Side-chain swaps in an antibody Fv against a DUF3263 protein

The binder covers a mostly helical surface of a DUF3263 domain-containing protein from Micrococcaceae, where acidic residues and arginines lie alongside a tryptophan and a valine. None of these binders has been made or assayed, so all structures and binding effects are predictions.

Target: MGAQAGELDEQQRAILDLEKRRFKYQGAKERAIGAQLGMPVTEYYQRLNALLDTEAAWAAEPVLVRRLRELRDS

Starting Fv: VH: EVKLLESGGGLVKPGGSLKLSCTASGIDFSKYSFSWVRQIPEKRLEWVASIGVDGSATYPDSVAGRFTISRDNVRNILYLQMSSLRSEDTALYYCARGFRLKYWGQGTLVTVSS VL: DIVMTQAAFSNPVTLGTSASISCRSTKSLLDSEGDTWLYWYLQKPGQSPQLLIYQASKRASGVPNRFSSSGSGTDFTLRISRVEAEDVGVYYCAQAFDRHRTFGGGTKLEIK

Structure prediction before any mutation:
């Protein structure tokens, strides 16, 4: 039925969970990235960008991943 | 201006191999996903490969195991390595940018014939 | 895979009048967040395909507002008001709901 999927590691899960949140301002998102993931904003987006193309991310969050791929490639 | 240009098509015998290229200009190539889509002469379109920003690849069952998509982000070139070619692979092969398939090249013709 | 179905020809239209092109999918293209992953492309004679509509209703940059698309779920219609000679070509629907992207067979728009 569905494709075989790899599993998200803990950091990848946290990145996708953060992307599911709504932020009023970009600065609030950047503070959450630092507070919750302990990484620079540029590193966060590099990791997110790569994660979006993985089977693990698609299997776990198809609705989110489809939306984010469309936005990234706009 | 975004430009995509395919090359490498030609005549090949069944069971043979061929490597297609797509050069891209006018974009930040490394930031986008890309796809190959083929068209049986002026008929239906068929998606045959996609590659993500990190190089992750996806294929339909019709070509899985026979085709490999890859990218060179330094030279801004997208590739399609085709092997074990069959007559039904005869088509015009387009490269296209992004999830929307917003920009398309002009296509390169692959003919698989005895 | 999701099958996309179109009639091969539209009814011929008079320049300046409206045309409609239908597309049907074997599975709903509507996701749980309310987005519909249906796309329309035009291939003019001798040209590569060009994007017209993405996400069922959004016009691509540079596409005139006389092109519109409606529908959700499995039944979709592309409408072209005030058809012009340059609108001649084959119109393809496609879905990006599934991992395996698929296209309809194309509908040729003909002018009387």
């Amino acid at each position: 039925m569905g494709a075989q999927a790899g599993e998200l590691d803990e950091q990848q899960r946290a990145i996708l969970d953060l992307e599911k949140r709504r932020f009023k301002y970009q600065g609030a998102k950047e503070r959450a990235i630092g507070a919750q993931l302990g990484m620079p904003v540029t590193e966060y987006y590099q990791r997110l960008n790569a994660l979006l193309d993985t089977e693990a991310a698609w299997a776990a969050e198809p609705v989110l991943v489809r939306r984010l791929r469309e936005l990234r490639d706009s | 201006e975004v430009k995509l240009l395919e090359s490498g098509g030609g005549l090949v015998k069944p069971g043979g191999s061929l490597k297609l290229s797509c050069t891209a200009s006018g974009i930040d190539f490394s930031k986008y996903s890309f796809s190959w889509v083929r068209q049986i002469p002026e008929k239906r379109l068929e998606w045959v490969a996609s590659i993500g920003v990190d190089g992750s690849a996806t294929y339909p069952d019709s070509v899985a195991g026979r085709f490999t998509i890859s990218r060179d982000n330094v030279r801004n070139i997208l590739y399609l390595q085709m092997s074990s070619l069959r007559s039904e692979d005869t088509a015009l092969y387009y490269c296209a940018r992004g999830f929307r398939l917003k920009y398309w090249g002009q296509g390169t013709l692959v003919t698989v014939s005895s | 895979d999701i099958v996309m179905t179109q009639a091969a020809f539209s009814n011929p239209v008079t320049l300046g009048t409206s045309a409609s092109i239908s597309c049907r999918s074997t599975k709903s293209l509507l996701d749980s967040e309310g987005d519909t992953w249906l796309y329309w492309y035009l291939q003019k004679p001798g040209q590569s395909p060009q994007l017209l509509i993405y996400q069922a209703s959004k016009r691509a940059s540079g596409v005139p507002n006389r092109f519109s698309s409606s529908g959700s779920g499995t039944d979709f219609t592309l409408r072209i008001s005030r058809v012009e000679a340059e609108d001649v070509g084959v119109y393809y629907c496609a879905q990006a709901f599934d991992r395996h992207r698929t296209f309809g067979g194309g509908t040729k728009l003909e002018i009387k």

H: and L: mark the binder's heavy and light chains, numbered sequentially rather than by an antibody scheme; target residues have no prefix. The parent sequence is the best design so far. In the starting model, the heavy chain meets Asp53 and the helix around Glu70 and Asp73, while the light chain covers Glu55, Trp58 and the stretch from Val63 to Glu70.

The first variant puts phenylalanine in place of L:Gln55, in CDR-L2. Predicted effect on affinity: strongly detrimental. The glutamine rests against Glu70, and the variant cannot be placed reliably on the target. A nonpolar ring is probably a poor neighbour for that carboxylate.

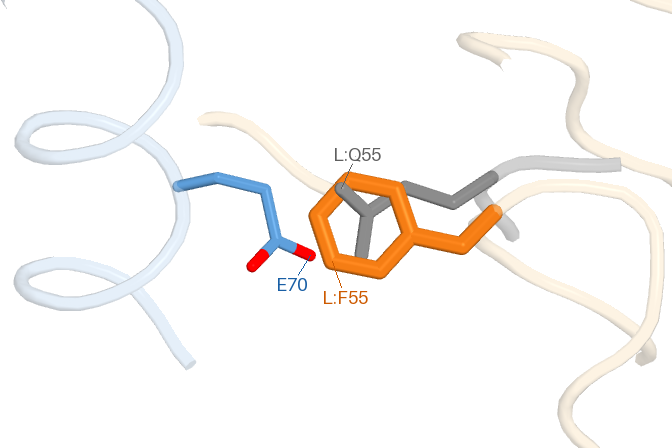
Phenylalanine in place of L:Gln55 near Glu70, with the old side chain gray, the new one orange and target residues blue. Throughout, dashed lines are the polar contacts of just the one model drawn; the description keeps to bonds found in a majority of the models.

With tyrosines in place of H:Gly98 and H:Arg100, in CDR-H3, affinity is estimated to be far lower than the parent's. The glycine only grazes Asp73, while the arginine touches Ser74 and forms a salt bridge with Glu70. No dependable pose emerges, and either lost charge or added bulk could be responsible.

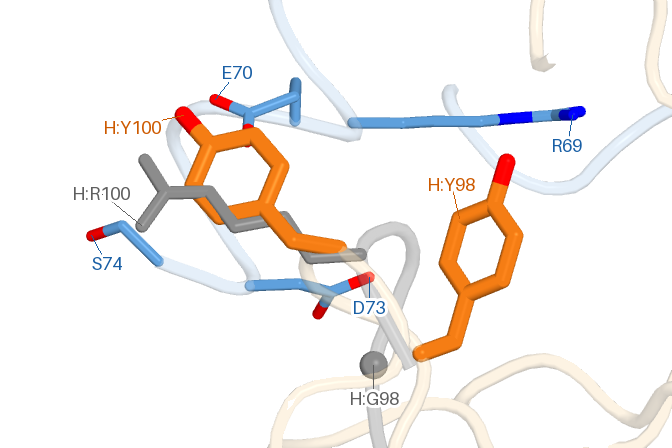
Tyrosines in place of H:Gly98 and H:Arg100, laid onto the parent's pose, with Arg69, Glu70, Asp73 and Ser74.

If we introduce leucine in place of L:Phe97, in CDR-L3, we expect steady binding. Both residues lie against Arg66 and hydrogen-bond to it through their backbone, so the ring appears dispensable. The parent sequence stays.

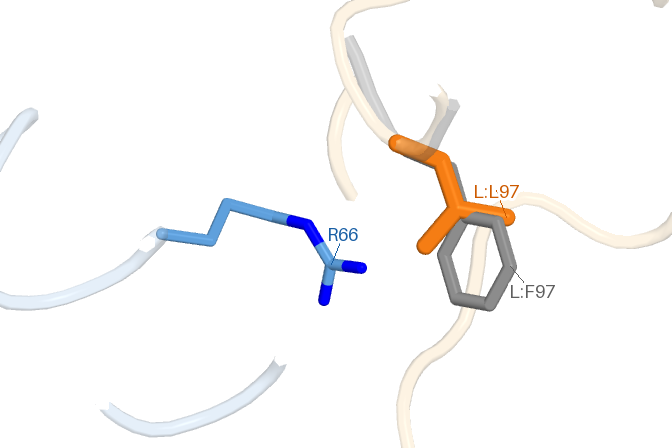
Leucine in place of L:Phe97, beside Arg66.

Next is isoleucine in place of L:Arg99, also in CDR-L3. Predicted effect on affinity: beneficial. Isoleucine gives up a salt bridge to Glu55 but still packs against Glu55 and Trp58. Elsewhere, H:Thr58 reaches Glu55, H:Phe99 trades Arg66 for Trp58, and L:Asp31 loses its salt bridge to Arg66. A hydrophobic side chain may suit the Trp58 patch better than a flexible, charged one. This variant becomes the parent sequence.

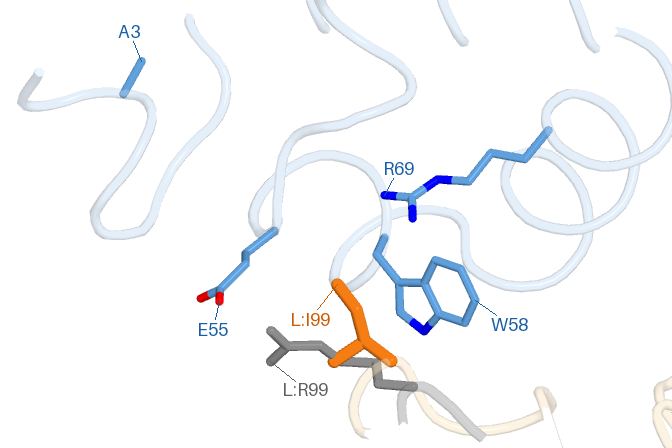
Isoleucine in place of L:Arg99, with Glu55, Trp58 and Arg69.

With aspartate in place of H:Ser56, in CDR-H2, and tyrosine in place of L:Phe97, estimated affinity is close to the parent's. Aspartate settles against Thr54, which serine only brushes, and tyrosine keeps the Arg66 contacts. The L:Asp31 salt bridge returns without evident benefit. Neither swap is kept.

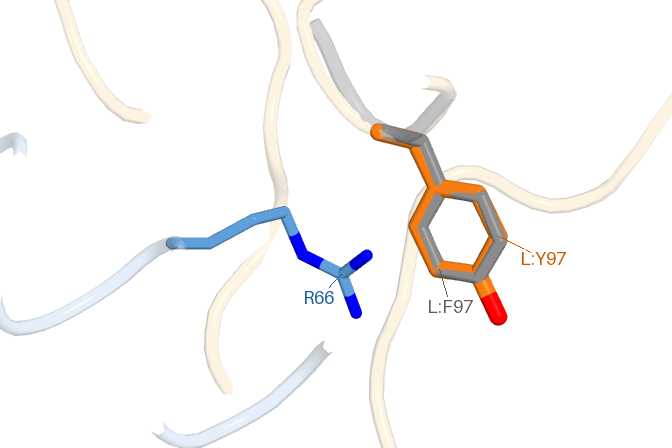
Tyrosine in place of L:Phe97, beside Arg66.

If we put tryptophan in place of L:Ile99, predicted binding holds level. The larger ring retains Glu55 and Trp58 and adds Thr54, while H:Thr58 loses Glu55. Hydrophobic character seems to matter more than size here, and isoleucine stays.

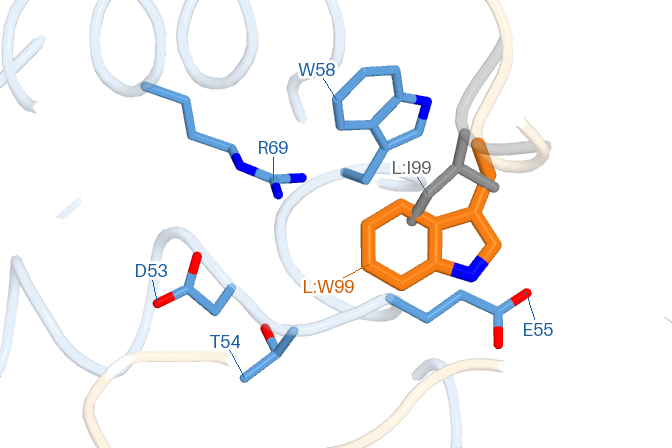
Tryptophan in place of L:Ile99, with Thr54, Glu55 and Trp58.

In CDR-L1, valine goes in place of L:Glu33. Effect on affinity: none expected. Valine preserves the contact with Val63 but drops the salt bridge to Arg67, an ion pair that may barely repay the cost of shedding water. The swap is set aside.

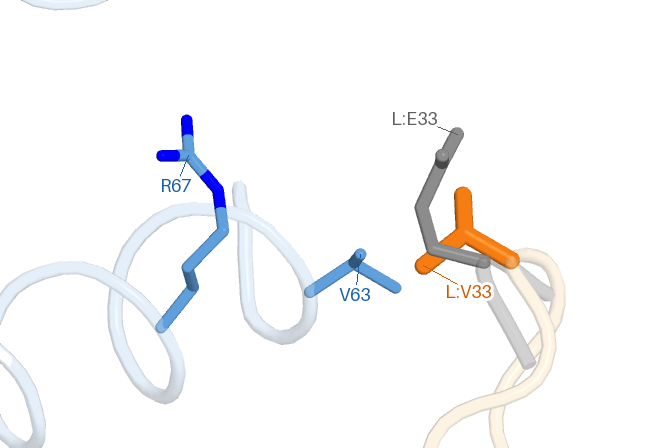
Valine in place of L:Glu33, with Val63 and Arg67.

With aspartate in place of L:Ala96 and tyrosine in place of L:Phe97, affinity is estimated to fall far below the parent's. The alanine sits at the fringe of Trp58 and Arg66, the phenylalanine holds Arg66, and the variant has no trustworthy pose. Since this tyrosine is tolerated in the earlier pairing, a poorly accommodated charge at L:96 is the likelier cause, though it is not tested alone.

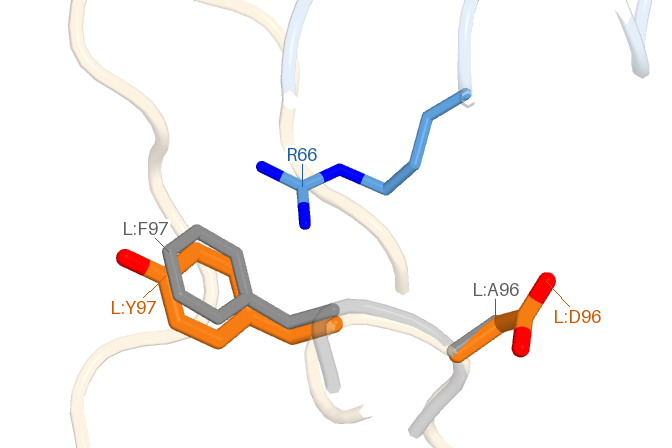
Aspartate in place of L:Ala96 and tyrosine in place of L:Phe97, near Arg66.

If we introduce tryptophan in place of H:Tyr32, in CDR-H1, and leucine in place of H:Val53, in CDR-H2, we expect tighter binding. Tryptophan lies against Asp73, which the parent's tyrosine hardly reaches. Leucine keeps the backbone hydrogen bond to Asp53 but loses Asn49 in this model, and L:Asp31 again pairs with Arg66. Fuller packing may explain the gain, although neither swap can be credited separately. Both enter the parent sequence.

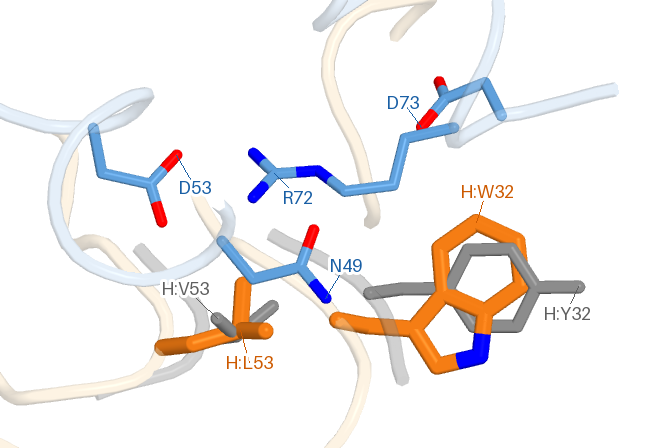
Tryptophan in place of H:Tyr32 and leucine in place of H:Val53, with Asn49, Asp53, Arg72 and Asp73.

The next variant has proline in place of H:Gly52 and isoleucine in place of L:Ala96. Predicted effect on affinity: strongly detrimental. Proline makes fuller contact with Asp53, and isoleucine only skims Arg66, while L:Ile99 loses Glu55 and the framework residue L:Tyr54 loses Glu70. Stiffening CDR-H2 or crowding CDR-L3 could disturb the fit.

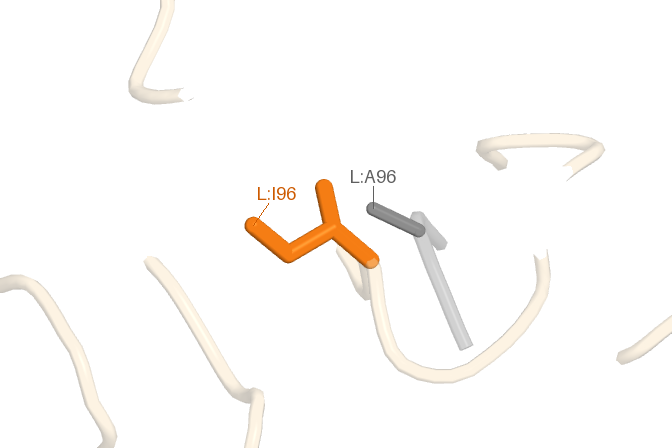
Isoleucine in place of L:Ala96, with no target residue near enough to draw.

With threonine in place of H:Ala57, in CDR-H2, estimated affinity is near the parent's. Alanine has no consistent target contact and threonine scarcely reaches Glu55, suggesting a peripheral position. The L:Asp31 salt bridge and a hydrogen bond from L:Tyr39 to Glu70 disappear at no apparent cost. Alanine stays.

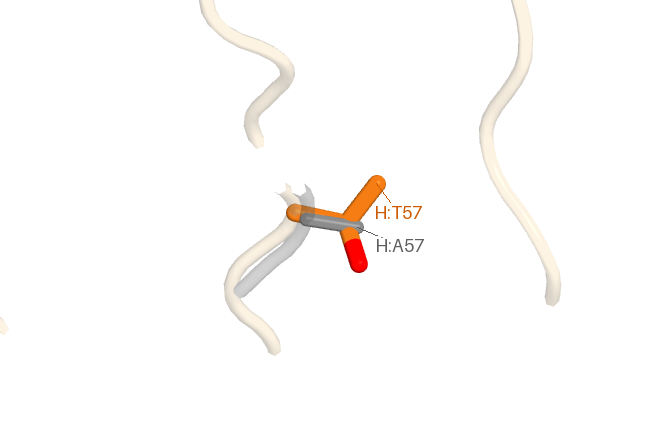
Threonine in place of H:Ala57, with no target residue in range.

If we put serine in place of neighbouring H:Thr58, we expect much the same binding. Serine stays against Glu55 and adds a hydrogen bond to it, while L:Asp35 pairs with Arg67. These polar gains may merely replace bonds to water, and threonine is retained.

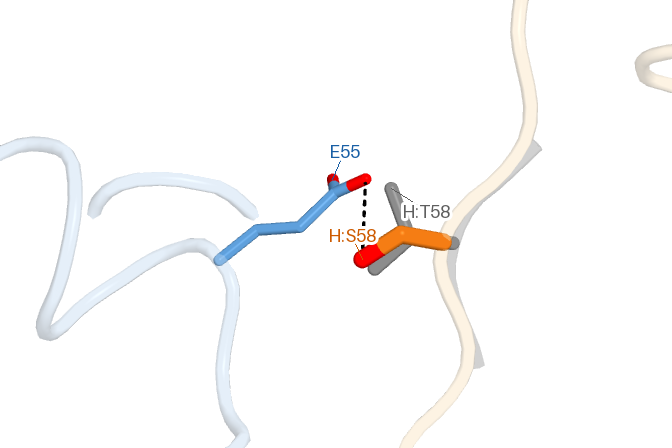
Serine in place of H:Thr58, beside Glu55.

In CDR-L1, leucine goes in place of L:Asp31. Computed effect on affinity: strongly detrimental. The aspartate touches Val63 and pairs with Arg66, whereas leucine lands by Asp53 and Arg69 in a different pose. That salt bridge comes and goes harmlessly in other variants, so the aspartate may matter more for seating the loop.

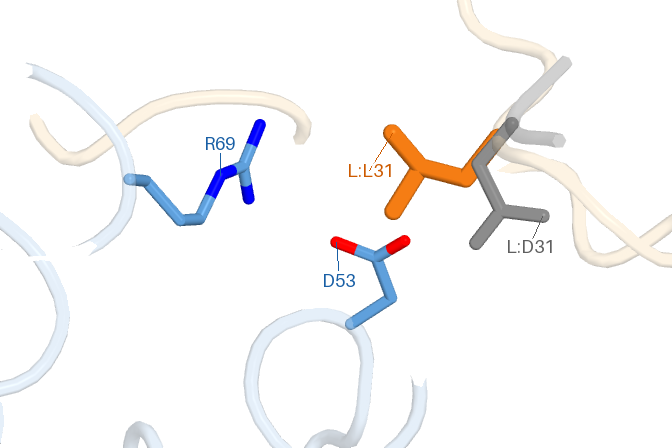
Leucine in place of L:Asp31, with the parent laid onto the new pose near Asp53 and Arg69.

With isoleucine in place of H:Phe99, in CDR-H3, affinity is estimated to be much lower than the parent's. Phenylalanine spans Trp58, Arg69 and Glu70, and its backbone hydrogen-bonds to Asp73. Isoleucine touches only Arg69 and Asp73 and lacks that bond, suggesting that hydrophobicity cannot replace the ring's reach and flat shape.

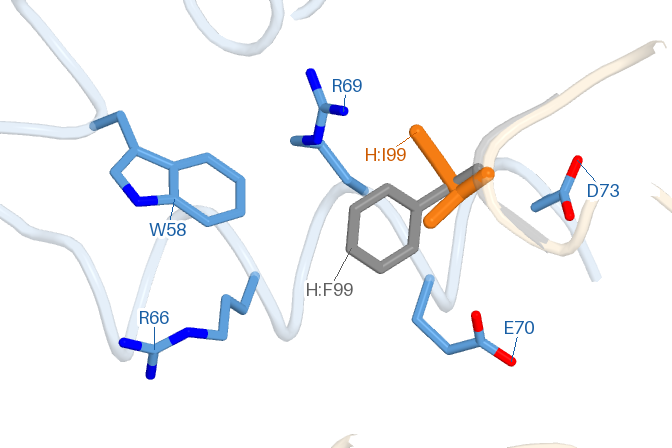
Isoleucine in place of H:Phe99, with Trp58, Arg69, Glu70 and Asp73.

If we introduce glycine in place of H:Asp54, in CDR-H2, we predict tighter binding. Contact with Ala50 fades and nothing new forms, so packing does not explain the gain. The starting model puts this aspartate near Asp53, making relief of charge repulsion plausible, as is a more relaxed loop. Glycine joins the parent sequence.

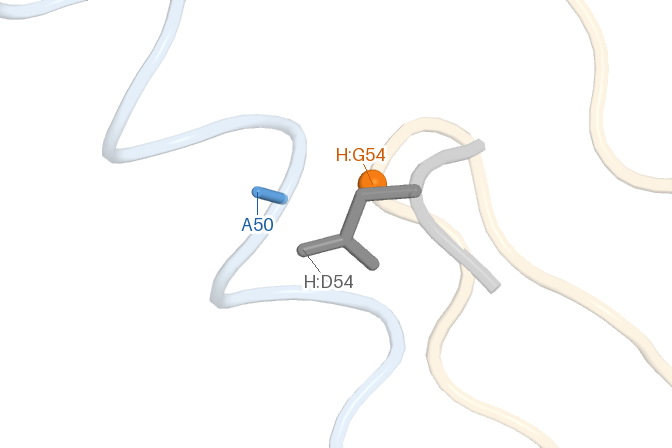
Glycine in place of H:Asp54, near Ala50.

Next come serine in place of L:Asp31 and tyrosine in place of L:Ser32. Predicted effect on affinity: strongly detrimental. Both original residues meet Val63, the serine only faintly, and neither replacement holds a contact. The pose shifts, separating H:Leu53 from Arg72 and L:Tyr54 from Glu70. CDR-L1 again appears to help position the Fv, though either swap could be at fault.

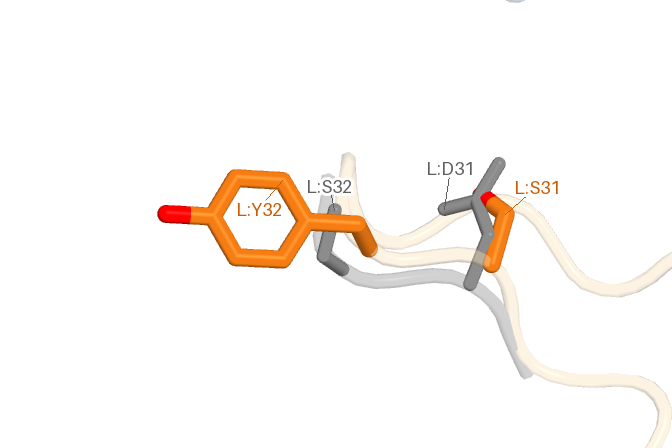
Serine in place of L:Asp31 and tyrosine in place of L:Ser32, with the parent laid onto the new pose and no target residue in range.

With lysine in place of H:Phe99, estimated affinity is far below the parent's. Of the phenylalanine's partners only Arg69 remains, now next to another positive charge. Repulsion probably compounds the lost packing.

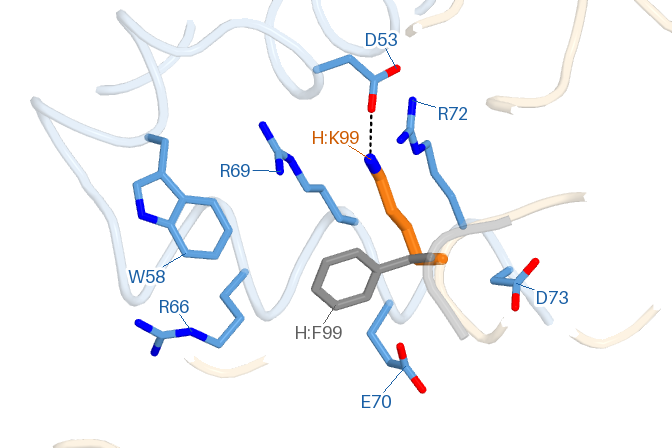
Lysine in place of H:Phe99, with Trp58, Arg69, Glu70 and Asp73.

If we introduce aspartate in place of H:Ser33, in CDR-H1, and asparagine in place of H:Phe99, we expect much looser binding. Where serine makes only glancing contacts, aspartate pairs with Arg72 but also approaches the like-charged Asp53. Asparagine hydrogen-bonds to Arg69 and Asp73 but leaves Trp58 and Glu70. The new polar bonds seem unable to offset the missing ring, the charge clash or both.

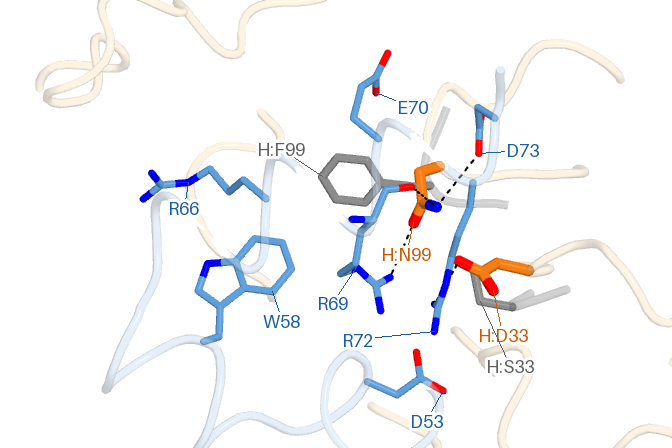
Aspartate in place of H:Ser33 and asparagine in place of H:Phe99, with Asp53, Trp58, Arg69, Arg72 and Asp73.

The best design carries H:Trp32, H:Leu53, H:Gly54 and L:Ile99. It is predicted to bind far better than the starting Fv, with a confidently modelled interface.

Final Fv: VH: EVKLLESGGGLVKPGGSLKLSCTASGIDFSKWSFSWVRQIPEKRLEWVASIGLGGSATYPDSVAGRFTISRDNVRNILYLQMSSLRSEDTALYYCARGFRLKYWGQGTLVTVSS VL: DIVMTQAAFSNPVTLGTSASISCRSTKSLLDSEGDTWLYWYLQKPGQSPQLLIYQASKRASGVPNRFSSSGSGTDFTLRISRVEAEDVGVYYCAQAFDIHRTFGGGTKLEIK

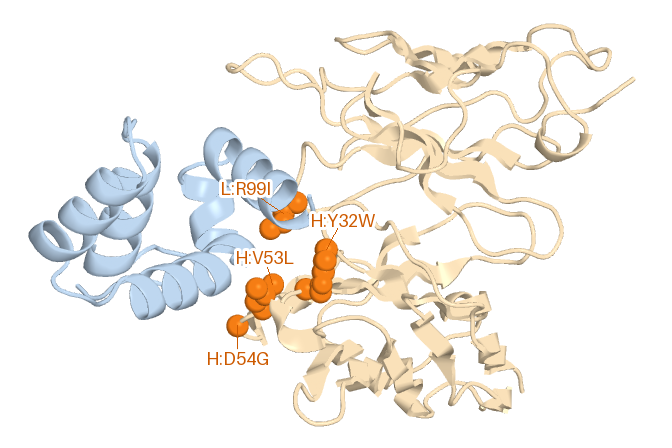
The final complex, with the target pale blue, the binder pale orange and side chains that differ from the start as orange spheres.

Against this target, the predictions favor phenylalanine at H:99, spanning Trp58, Arg69 and Glu70, and a hydrophobic residue at L:99 over Glu55 and Trp58. They favor H:Trp32 and H:Leu53 together, meeting Asp73 and Asp53, and glycine over aspartate at H:54. They also favor keeping L:Asp31 by Val63 and Arg66, and polar partners for Glu70, namely L:Gln55 and probably H:Arg100. L:Trp37 lies across Arg66, Arg67 and Glu70 but is never varied, while L:97 accepts leucine as well as a ring.

The models disfavor isoleucine or lysine at H:99, nonpolar swaps at L:31 and L:55, and, on the evidence of paired swaps only, enlarging H:Gly52, H:Gly98 or L:Ala96. Although this surface is rich in charges, an extra salt bridge or hydrogen bond is a poor guide to predicted affinity.